Client: The target is a nucleotidyltransferase domain-containing protein from Candidatus Saccharibacteria. What is its site like?

Consultant: It is mostly helical, with some strand and loop, and mixes charged and polar side chains with methionines and aromatic rings.

Client: Here is the target sequence: MNTRVEQIIKKVKLQYQNIDTILLFGSALLPDWTEQSDVDIFLIDDSLNDSRSETIIDGITVEFQQDSFDNIFKDIQSEYEKLLNRNVSTMIGTSRIISSKSSEKLTKLINSAKLTLSSIPVYSEQDVKMWKYSIADYLSKLEKDIITGDNIAFYLHANYVLQNALEMSLALNGAYMPQPKYLGKLLVEKDPELFEIWNQYLEADSLTQKITILNRLEER

And the starting design, an 86-residue minibinder: MTEQEAIRDLIAAGERLAHQQAKYGNVSDRYIYRYLKYLAHAAKGSEELREALRRLGFTLEDFERLSEAELVRRFKENAERGWRER

Predicted structure:
């Protein structure tokens, strides 16, 4: 761990000595951390509510997340049970413990986060029906957008079609949303048909051809 | 699944979303909107779902008049008010 990060941690521990649990997460745990990066701290105490803040310590930005044990457990449970991003589970499950007064509660919290990070997202038949309805609904708007000459509306509605198709595909294939630069590789592996439809849409020369291509998403 | 089971499941989904939003505030705007649009669509053919829509604070007419942002905001406000009143 970088020496400057260690010095910041010492100051944070002193300033927050009355807080039950202090965790370090994010880029400060990585060997390529630089002084231009943030130091990310999670403060956990049953007296706290969900809040975010930042300050400058020794010229470095320190960002604080804070919440109670119960709220963090519920957030992790929500991430486990629904197709939500894994933000809270990642922050907790990959953290380094700076200090804790409640090691048993913290161990249960970390184990819950790690379970969620290793799990497949859950979806229902109603989620699928709602995705399919949204796809059909936005698709139905595209011909009118062409007729009225509203290209901005066309591309917004087409984007919503693709976004709903993507979310449904990830759910059905047990995957979470990746960073955009990895999406193409994931789709080639998990849903090559969606990958091909998306590329054909991008390459199509006319809005009418784009509609024909996107209509295939409703048939899936 | 029977039509009646589908109706009950859709109502229950709305109750879960409202509860999760009121208690944790972590339901995405896109998920709320997707649910509301589907519920409004289904409610055109079901008085029970129209009643469920009204309990959430909406009429079918609201989906003609209100923007996506306004629908999502109202859902969140109604869920949070209902939570405080329990």
């Amino acid at each position: 761990m970088n020496t400057r990060v260690e010095q910041i941690i010492k100051k944070v521990k002193l300033q927050y000595q009355n807080i039950d649990t202090i965790l370090l997460f994010g880029s400060a745990l990585l060997p390529d951390w630089t002084e231009q990066s943030d130091v990310d701290i999670f403060l956990i105490d049953d007296s706290l509510n969900d809040s975010r803040s930042e300050t400058i310590i020794d010229g470095i930005t320190v960002e604080f997340q804070q919440d109670s044990f119960d709220n963090i457990f519920k957030d992790i449970q929500s991430e486990y049970e629904k197709l939500l991003n894994r933000n809270v589970s990642t922050m907790i499950g990959t953290s380094r413990i700076i200090s804790s007064k409640s090691s048993e509660k913290l161990t249960k919290l970390i184990n819950s986060a790690k379970l969620t990070l290793s799990s497949i997202p859950v979806y229902s038949e109603q989620d699928v029906k709602m995705w399919k309805y949204s796809i059909a609904d936005y698709l139905s708007k595209l011909e009118k957008d062409i007729i009225t000459g509203d290209n901005i509306a066309f591309y917004l509605h087409a984007n919503y079609v693709l976004q709903n198709a993507l979310e449904m595909s990830l759910a059905l294939n047990g995957a979470y949303m990746p960073q955009p630069k990895y999406l193409g590789k994931l789709l080639v592996e998990k849903d090559p048909e969606l990958f091909e439809i998306w590329n054909q849409y991008l390459e199509a020369d006319s809005l009418t051809q784009k509609i024909t291509i996107l209509n295939r998403l409703e048939e899936r | 699944m029977t039509e009646q089971e589908a109706i009950r499941d859709l109502i229950a989904a709305g109750e879960r979303l409202a509860h999760q939003q009121a208690k944790y505030g972590n339901v995405s705007d896109r998920y709320i909107y997707r649910y509301l649009k589907y519920l409004a669509h289904a409610a055109k053919g079901s008085e029970e779902l129209r009643e469920a829509l009204r309990r959430l604070g909406f009429t079918l007419e609201d989906f003609e008049r209100l923007s996506e942002a306004e629908l999502v905001r109202r859902f969140k406000e109604n869920a949070e008010r209902g939570w405080r009143e329990r």

How are the designs judged?

Consultant: Each is made from the best so far, the incumbent, and compared with it; mutations carry forward only when a design replaces the incumbent. The complexes are models and the binding outcomes are predictions drawn from them, so nothing here is measured.

Client: How would you categorise R34N: affinity-enhancing, affinity-reducing or affinity-neutral?

Consultant: Affinity-reducing, by prediction. R34, on the binder's second helix, lies against target M130, W131 and S134, hydrogen-bonds to N164 and forms a salt bridge with E167. With asparagine, the binder cannot be placed reliably. The shorter side chain may be unable to reach those polar partners.

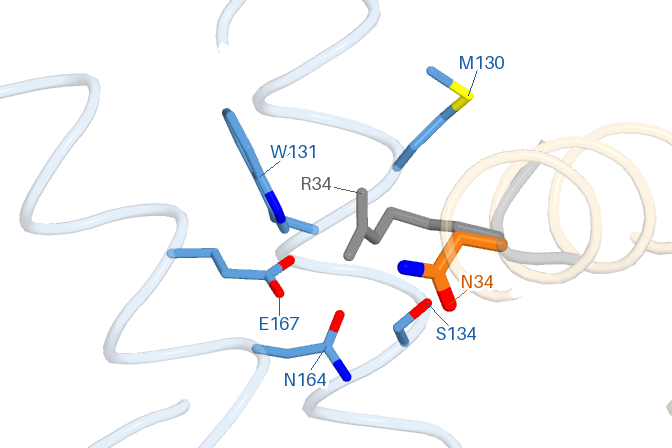
R34N overlaid on the earlier pose, with the old side chain gray, the new one orange, and target M130, W131, S134, N164 and E167 blue. Each close-up shows one of several predicted models, with close polar atoms joined by dashes; only those that persist from model to model count as bonds in the text.

Client: Would Y35I tighten or loosen the grip on the target?

Consultant: Loosen it greatly, the prediction says. Binder Y35, also on helix 2, rests against target M130, and the isoleucine variant has no dependable bound arrangement. A broad aromatic face probably suits that methionine better than a short, branched side chain does.

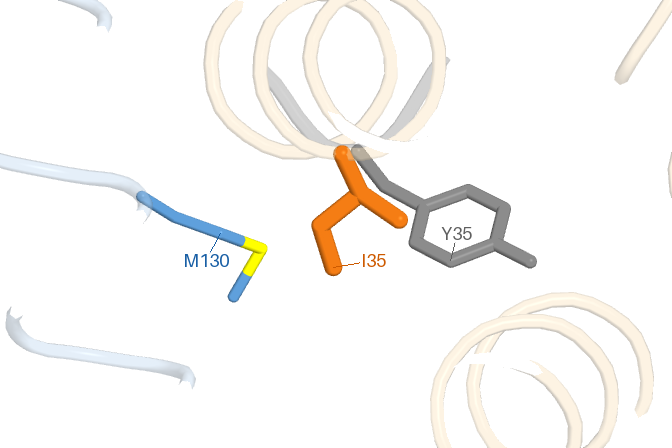
Y35I beside target M130.

Client: Does L10V/N26Y gain or lose affinity compared with the incumbent?

Consultant: It loses a great deal of predicted affinity. Binder L10, on helix 1, only grazes target Q126, and binder N26, in a loop, has no lasting partner. The variant's placement is uncertain, so the contacts do not explain the loss, and neither mutation can be blamed alone.

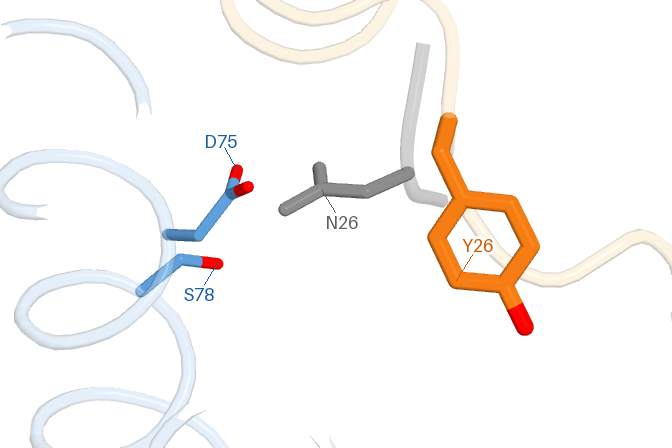
N26Y overlaid on the earlier pose, with target D75 and S78.

Client: If R30L were made, would you call the result a stronger or weaker binder?

Consultant: Much stronger, as modelled, and it becomes the incumbent. On helix 2, R30 lies along target Q163 and pairs with the charge of E167. Leucine gives up that salt bridge and nestles against target Y138, Y160 and Q163. Covering two aromatic rings with a nonpolar side chain seems to be worth more than the ion pair.

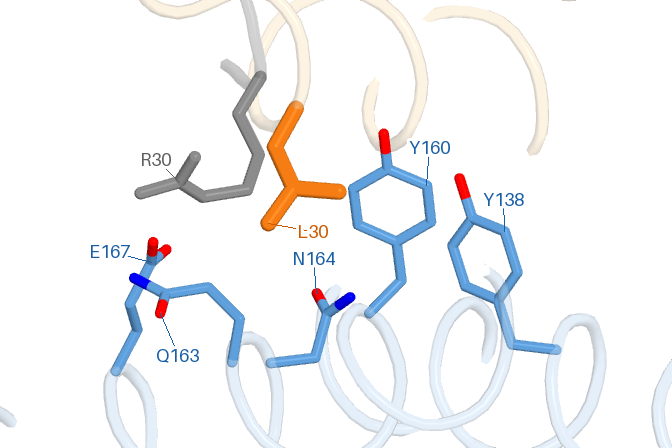
R30L among target Y138, Y160, Q163, N164 and E167.

Client: Is A13M/Y31E affinity-enhancing, affinity-reducing or affinity-neutral?

Consultant: Affinity-enhancing in the prediction, so both mutations are kept. On helix 1, A13 makes no consistent contact, whereas methionine reaches target Q126, D127 and M130. On helix 2, Y31 only brushes target D127, and glutamate finds no regular partner. Binder D9 also gains a hydrogen bond to target S124, while the backbone of binder A6 loses one to Q126. The methionine's packing is a plausible cause, but the two mutations are not tested apart.

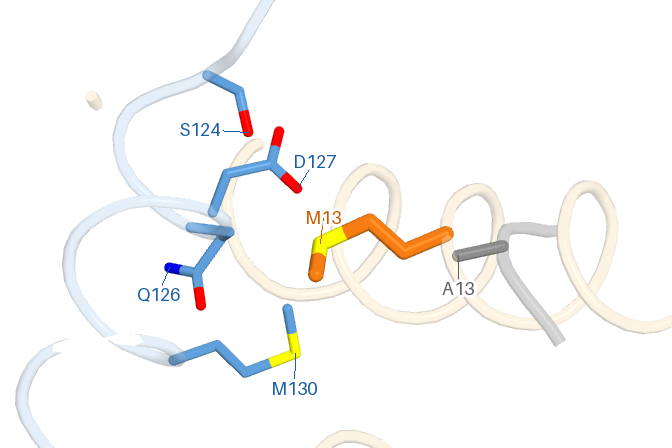
A13M with target S124, Q126, D127 and M130.

Client: Would the grip be tighter or looser with N26Q?

Consultant: Looser, as computed. The binder's loop asparagine has no stable contact in this incumbent. The glutamine variant makes a backbone hydrogen bond to target N87, while binder D9 pairs with target K82 and binder K23 meets target D67. These apparent gains leave the decline unexplained.

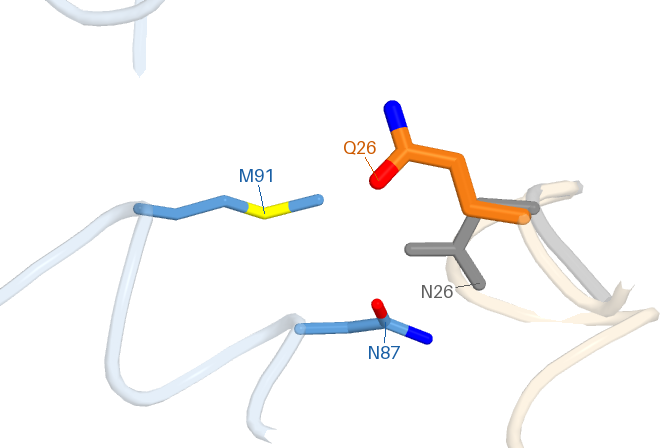
N26Q with target N87 and M91, the old binder overlaid on the new pose.

Client: Does the Y33L variant gain or lose affinity?

Consultant: It gains predicted affinity and takes over as incumbent. Y33, on helix 2, sits against target Y138, while leucine only skims Y138 and Y160. Binder L30 now reaches target N164, and binder A6 recovers its backbone bond to Q126. Against that, binder D9 loses its bond to S124, and binder E68 approaches the like charge of target D137. Perhaps the smaller side chain lets the helix settle better, though the contacts are mixed.

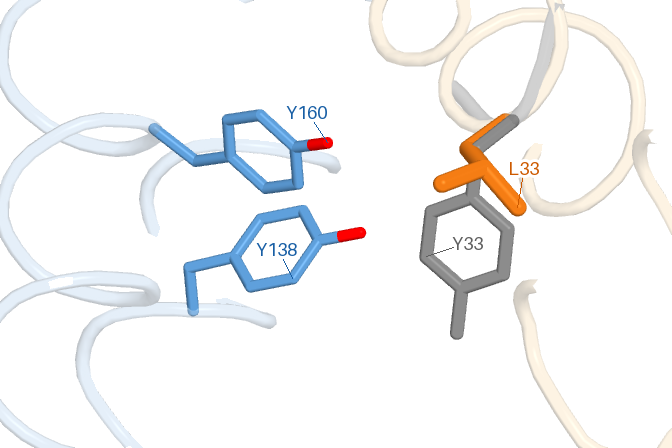
Y33L with target Y138 and Y160, the old binder overlaid on the new pose.

Client: Would A22G make a stronger or weaker binder?

Consultant: Stronger, by prediction, and it is carried forward. Either residue at this helix 1 position makes a backbone hydrogen bond to target R52. Elsewhere, binder M1, D9 and Q20 pick up contacts with target E125, S124 and N87, respectively, while binder A6, K23 and W83 lose ones with Q126, Q65 and S51. Glycine may allow a small backbone adjustment, but no local contact explains the gain.

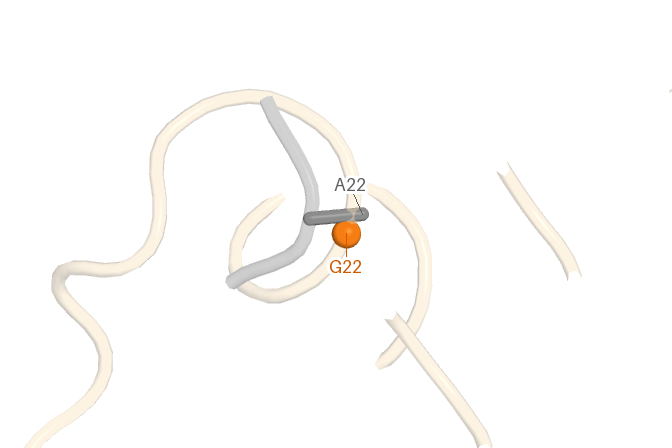
A22G, with no target residue near enough to be drawn.

Client: Which category fits L30R: enhancing, reducing or neutral?

Consultant: Affinity-reducing, as modelled, so leucine stays. Arginine restores the salt bridge to target E167 and hydrogen-bonds to Q163, but gives up leucine's packing against Y160 and N164. This agrees with R30L: the patch appears to prefer nonpolar cover to extra polar bonds.

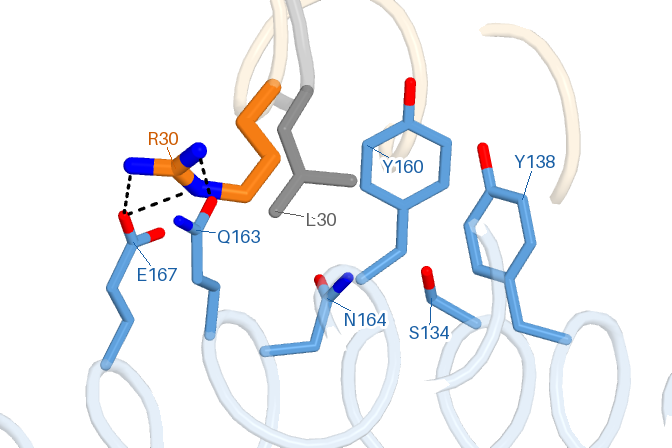
L30R among target S134, Y138, Y160, Q163, N164 and E167.

Client: Would R34H/E68M tighten or loosen the hold?

Consultant: Loosen it sharply, in the prediction. Histidine touches target S134, Y138 and N164 and hydrogen-bonds to Y138, but lacks arginine's packing on M130 and W131 and its polar bonds to N164 and E167. On helix 5, binder E68 hydrogen-bonds to target Y138 despite the nearby D137, whereas methionine engages nothing steadily. Binder L30 also loses target N164, and binder Y38 its bond to Q126. Either mutation, or both, could be responsible.

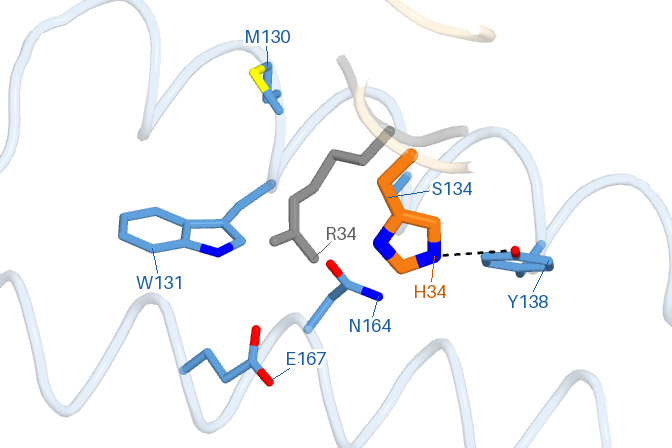
R34H with target M130, W131, S134, Y138, N164 and E167.

Client: Is affinity gained or lost with H19R/W83F?

Consultant: Lost, according to the models. On helix 1, H19 hydrogen-bonds to target D75, and arginine instead forms salt bridges with D50 and D75. On helix 5, W83 hydrogen-bonds to target D50; phenylalanine lies against D50 and S51 but has no donor. Binder M1 and D9 shed contacts around target S124 to Q126, while binder A6 and Y38 gain some. The cause cannot be assigned, but new salt bridges evidently guarantee nothing.

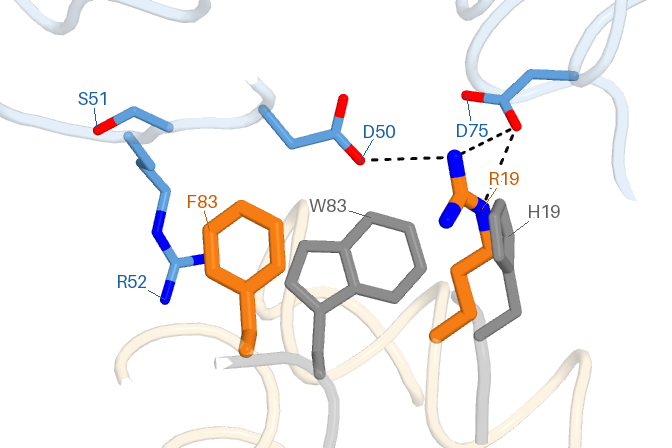
H19R/W83F with target D50, S51, R52 and D75.

Client: With D9Y, would you call the binder stronger or weaker?

Consultant: Weaker, as predicted. D9, on helix 1, forms a salt bridge with target K82 and a hydrogen bond with S124. Tyrosine replaces these with packing along S124, Q126 and D127 and a hydrogen bond to D127. Binder M13 loses touch with Q126 and D127, so the ring may crowd a useful neighbour as well as removing a well-matched charge.

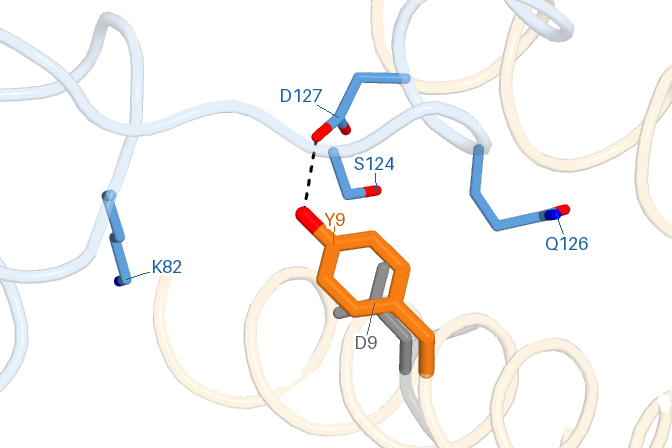
D9Y with target K82, S124, Q126 and D127.

Client: How would you categorise the effect of Y24F on affinity?

Consultant: Affinity-reducing, as computed. Y24, on helix 1, fits against target Q65, D75, V88 and M91 and hydrogen-bonds to D75. Phenylalanine lacks only the hydroxyl, yet holds none of these contacts, and binder Q20 and G22 lose their links to target N87 and R52. The hydroxyl probably anchors the ring.

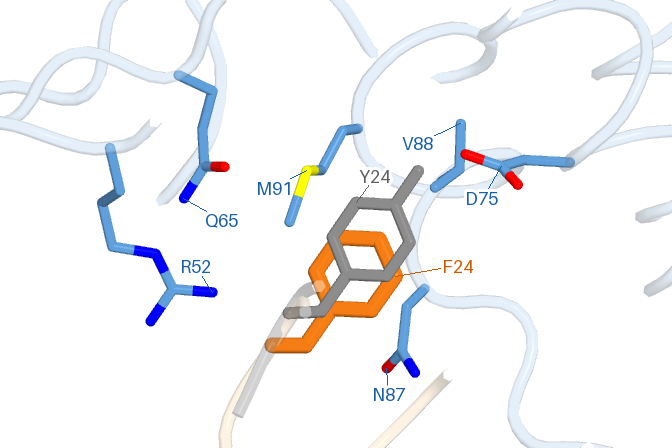
Y24F with target R52, Q65, D75, N87, V88 and M91.

Client: Would R34Q tighten or loosen the grip?

Consultant: Neither, likely; predicted binding is about the same, and the incumbent keeps R34. Glutamine still touches target M130 and hydrogen-bonds to both N164 and E167, although binder L30 loses N164. Set beside the asparagine and histidine designs, this suggests that reaching those polar partners matters more than carrying a positive charge.

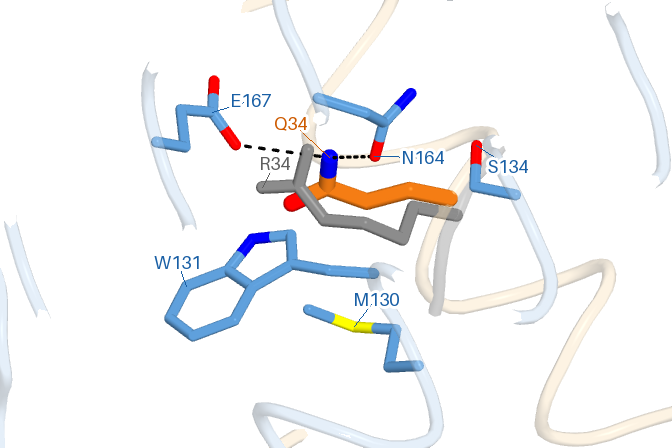
R34Q with target M130, W131, S134, N164 and E167.

Client: Does Q21Y gain or lose affinity against the incumbent?

Consultant: It is expected to lose affinity. Q21, on helix 1, makes only glancing contact with target R52, and tyrosine finds no steady partner. Binder G22 and K23 both lose their backbone hydrogen bonds to R52, so the bulky ring may disturb how this stretch meets the target's strand.

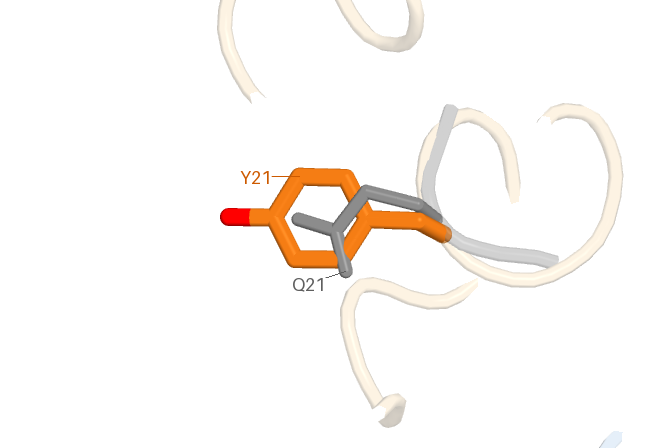
Q21Y, the old binder overlaid on the new pose, with no target residue near enough to be drawn.

Client: If K23Q were made, would the binder be stronger or weaker?

Consultant: Weaker, in the prediction. K23, on helix 1, forms salt bridges with target D67 and D75, leans on D50 and makes a backbone bond to R52. Glutamine retains none of this. Binder R16, H19 and Q20 also lose contacts, while binder Y24 and N26 now meet target S78. The positive charge probably holds this region against the acidic cluster.

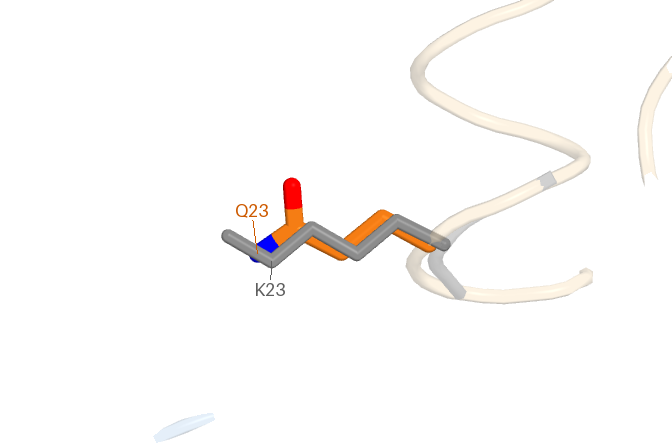
K23Q, the old binder overlaid on the new pose, with no target residue within drawing range.

Client: Which design is best overall?

Consultant: The one carrying A13M/A22G/R30L/Y31E/Y33L. It is predicted to bind far better than the start, and its interface is modelled with confidence.

Its sequence is: MTEQEAIRDLIAMGERLAHQQGKYGNVSDLEILRYLKYLAHAAKGSEELREALRRLGFTLEDFERLSEAELVRRFKENAERGWRER

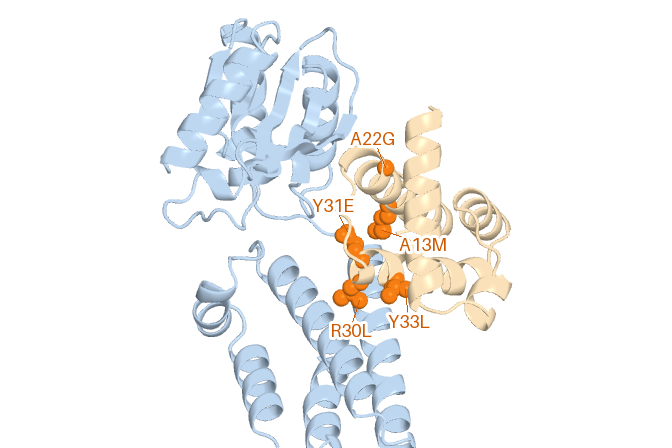
The final complex, with the target pale blue, the binder pale orange, and side chains that differ from the start as orange spheres.

Client: What does this target want from a binder?

Consultant: On binder helix 2, the predictions favor leucine at 30 against target Y160 and Q163, leucine over tyrosine at 33, and tyrosine at 35 against target M130. At 34 they favor a long polar side chain, arginine or glutamine, that reaches target N164 and E167.

On helix 1, they favor lysine at 23 for the acidic target pair D67 and D75, tyrosine with its hydroxyl at 24, aspartate at 9 facing target K82 and S124, and glycine at 22. Methionine at 13 adds packing around target M130, though its benefit is seen only together with Y31E.

They argue against arginine at 30, asparagine at 34, isoleucine at 35, tyrosine at 9 or 21, and glutamine at 26, and against removing the charge at 23 or the hydroxyl at 24. Overall, they favor nonpolar cover for the target's aromatic and methionine surfaces, with the polar anchors to its acidic residues left intact.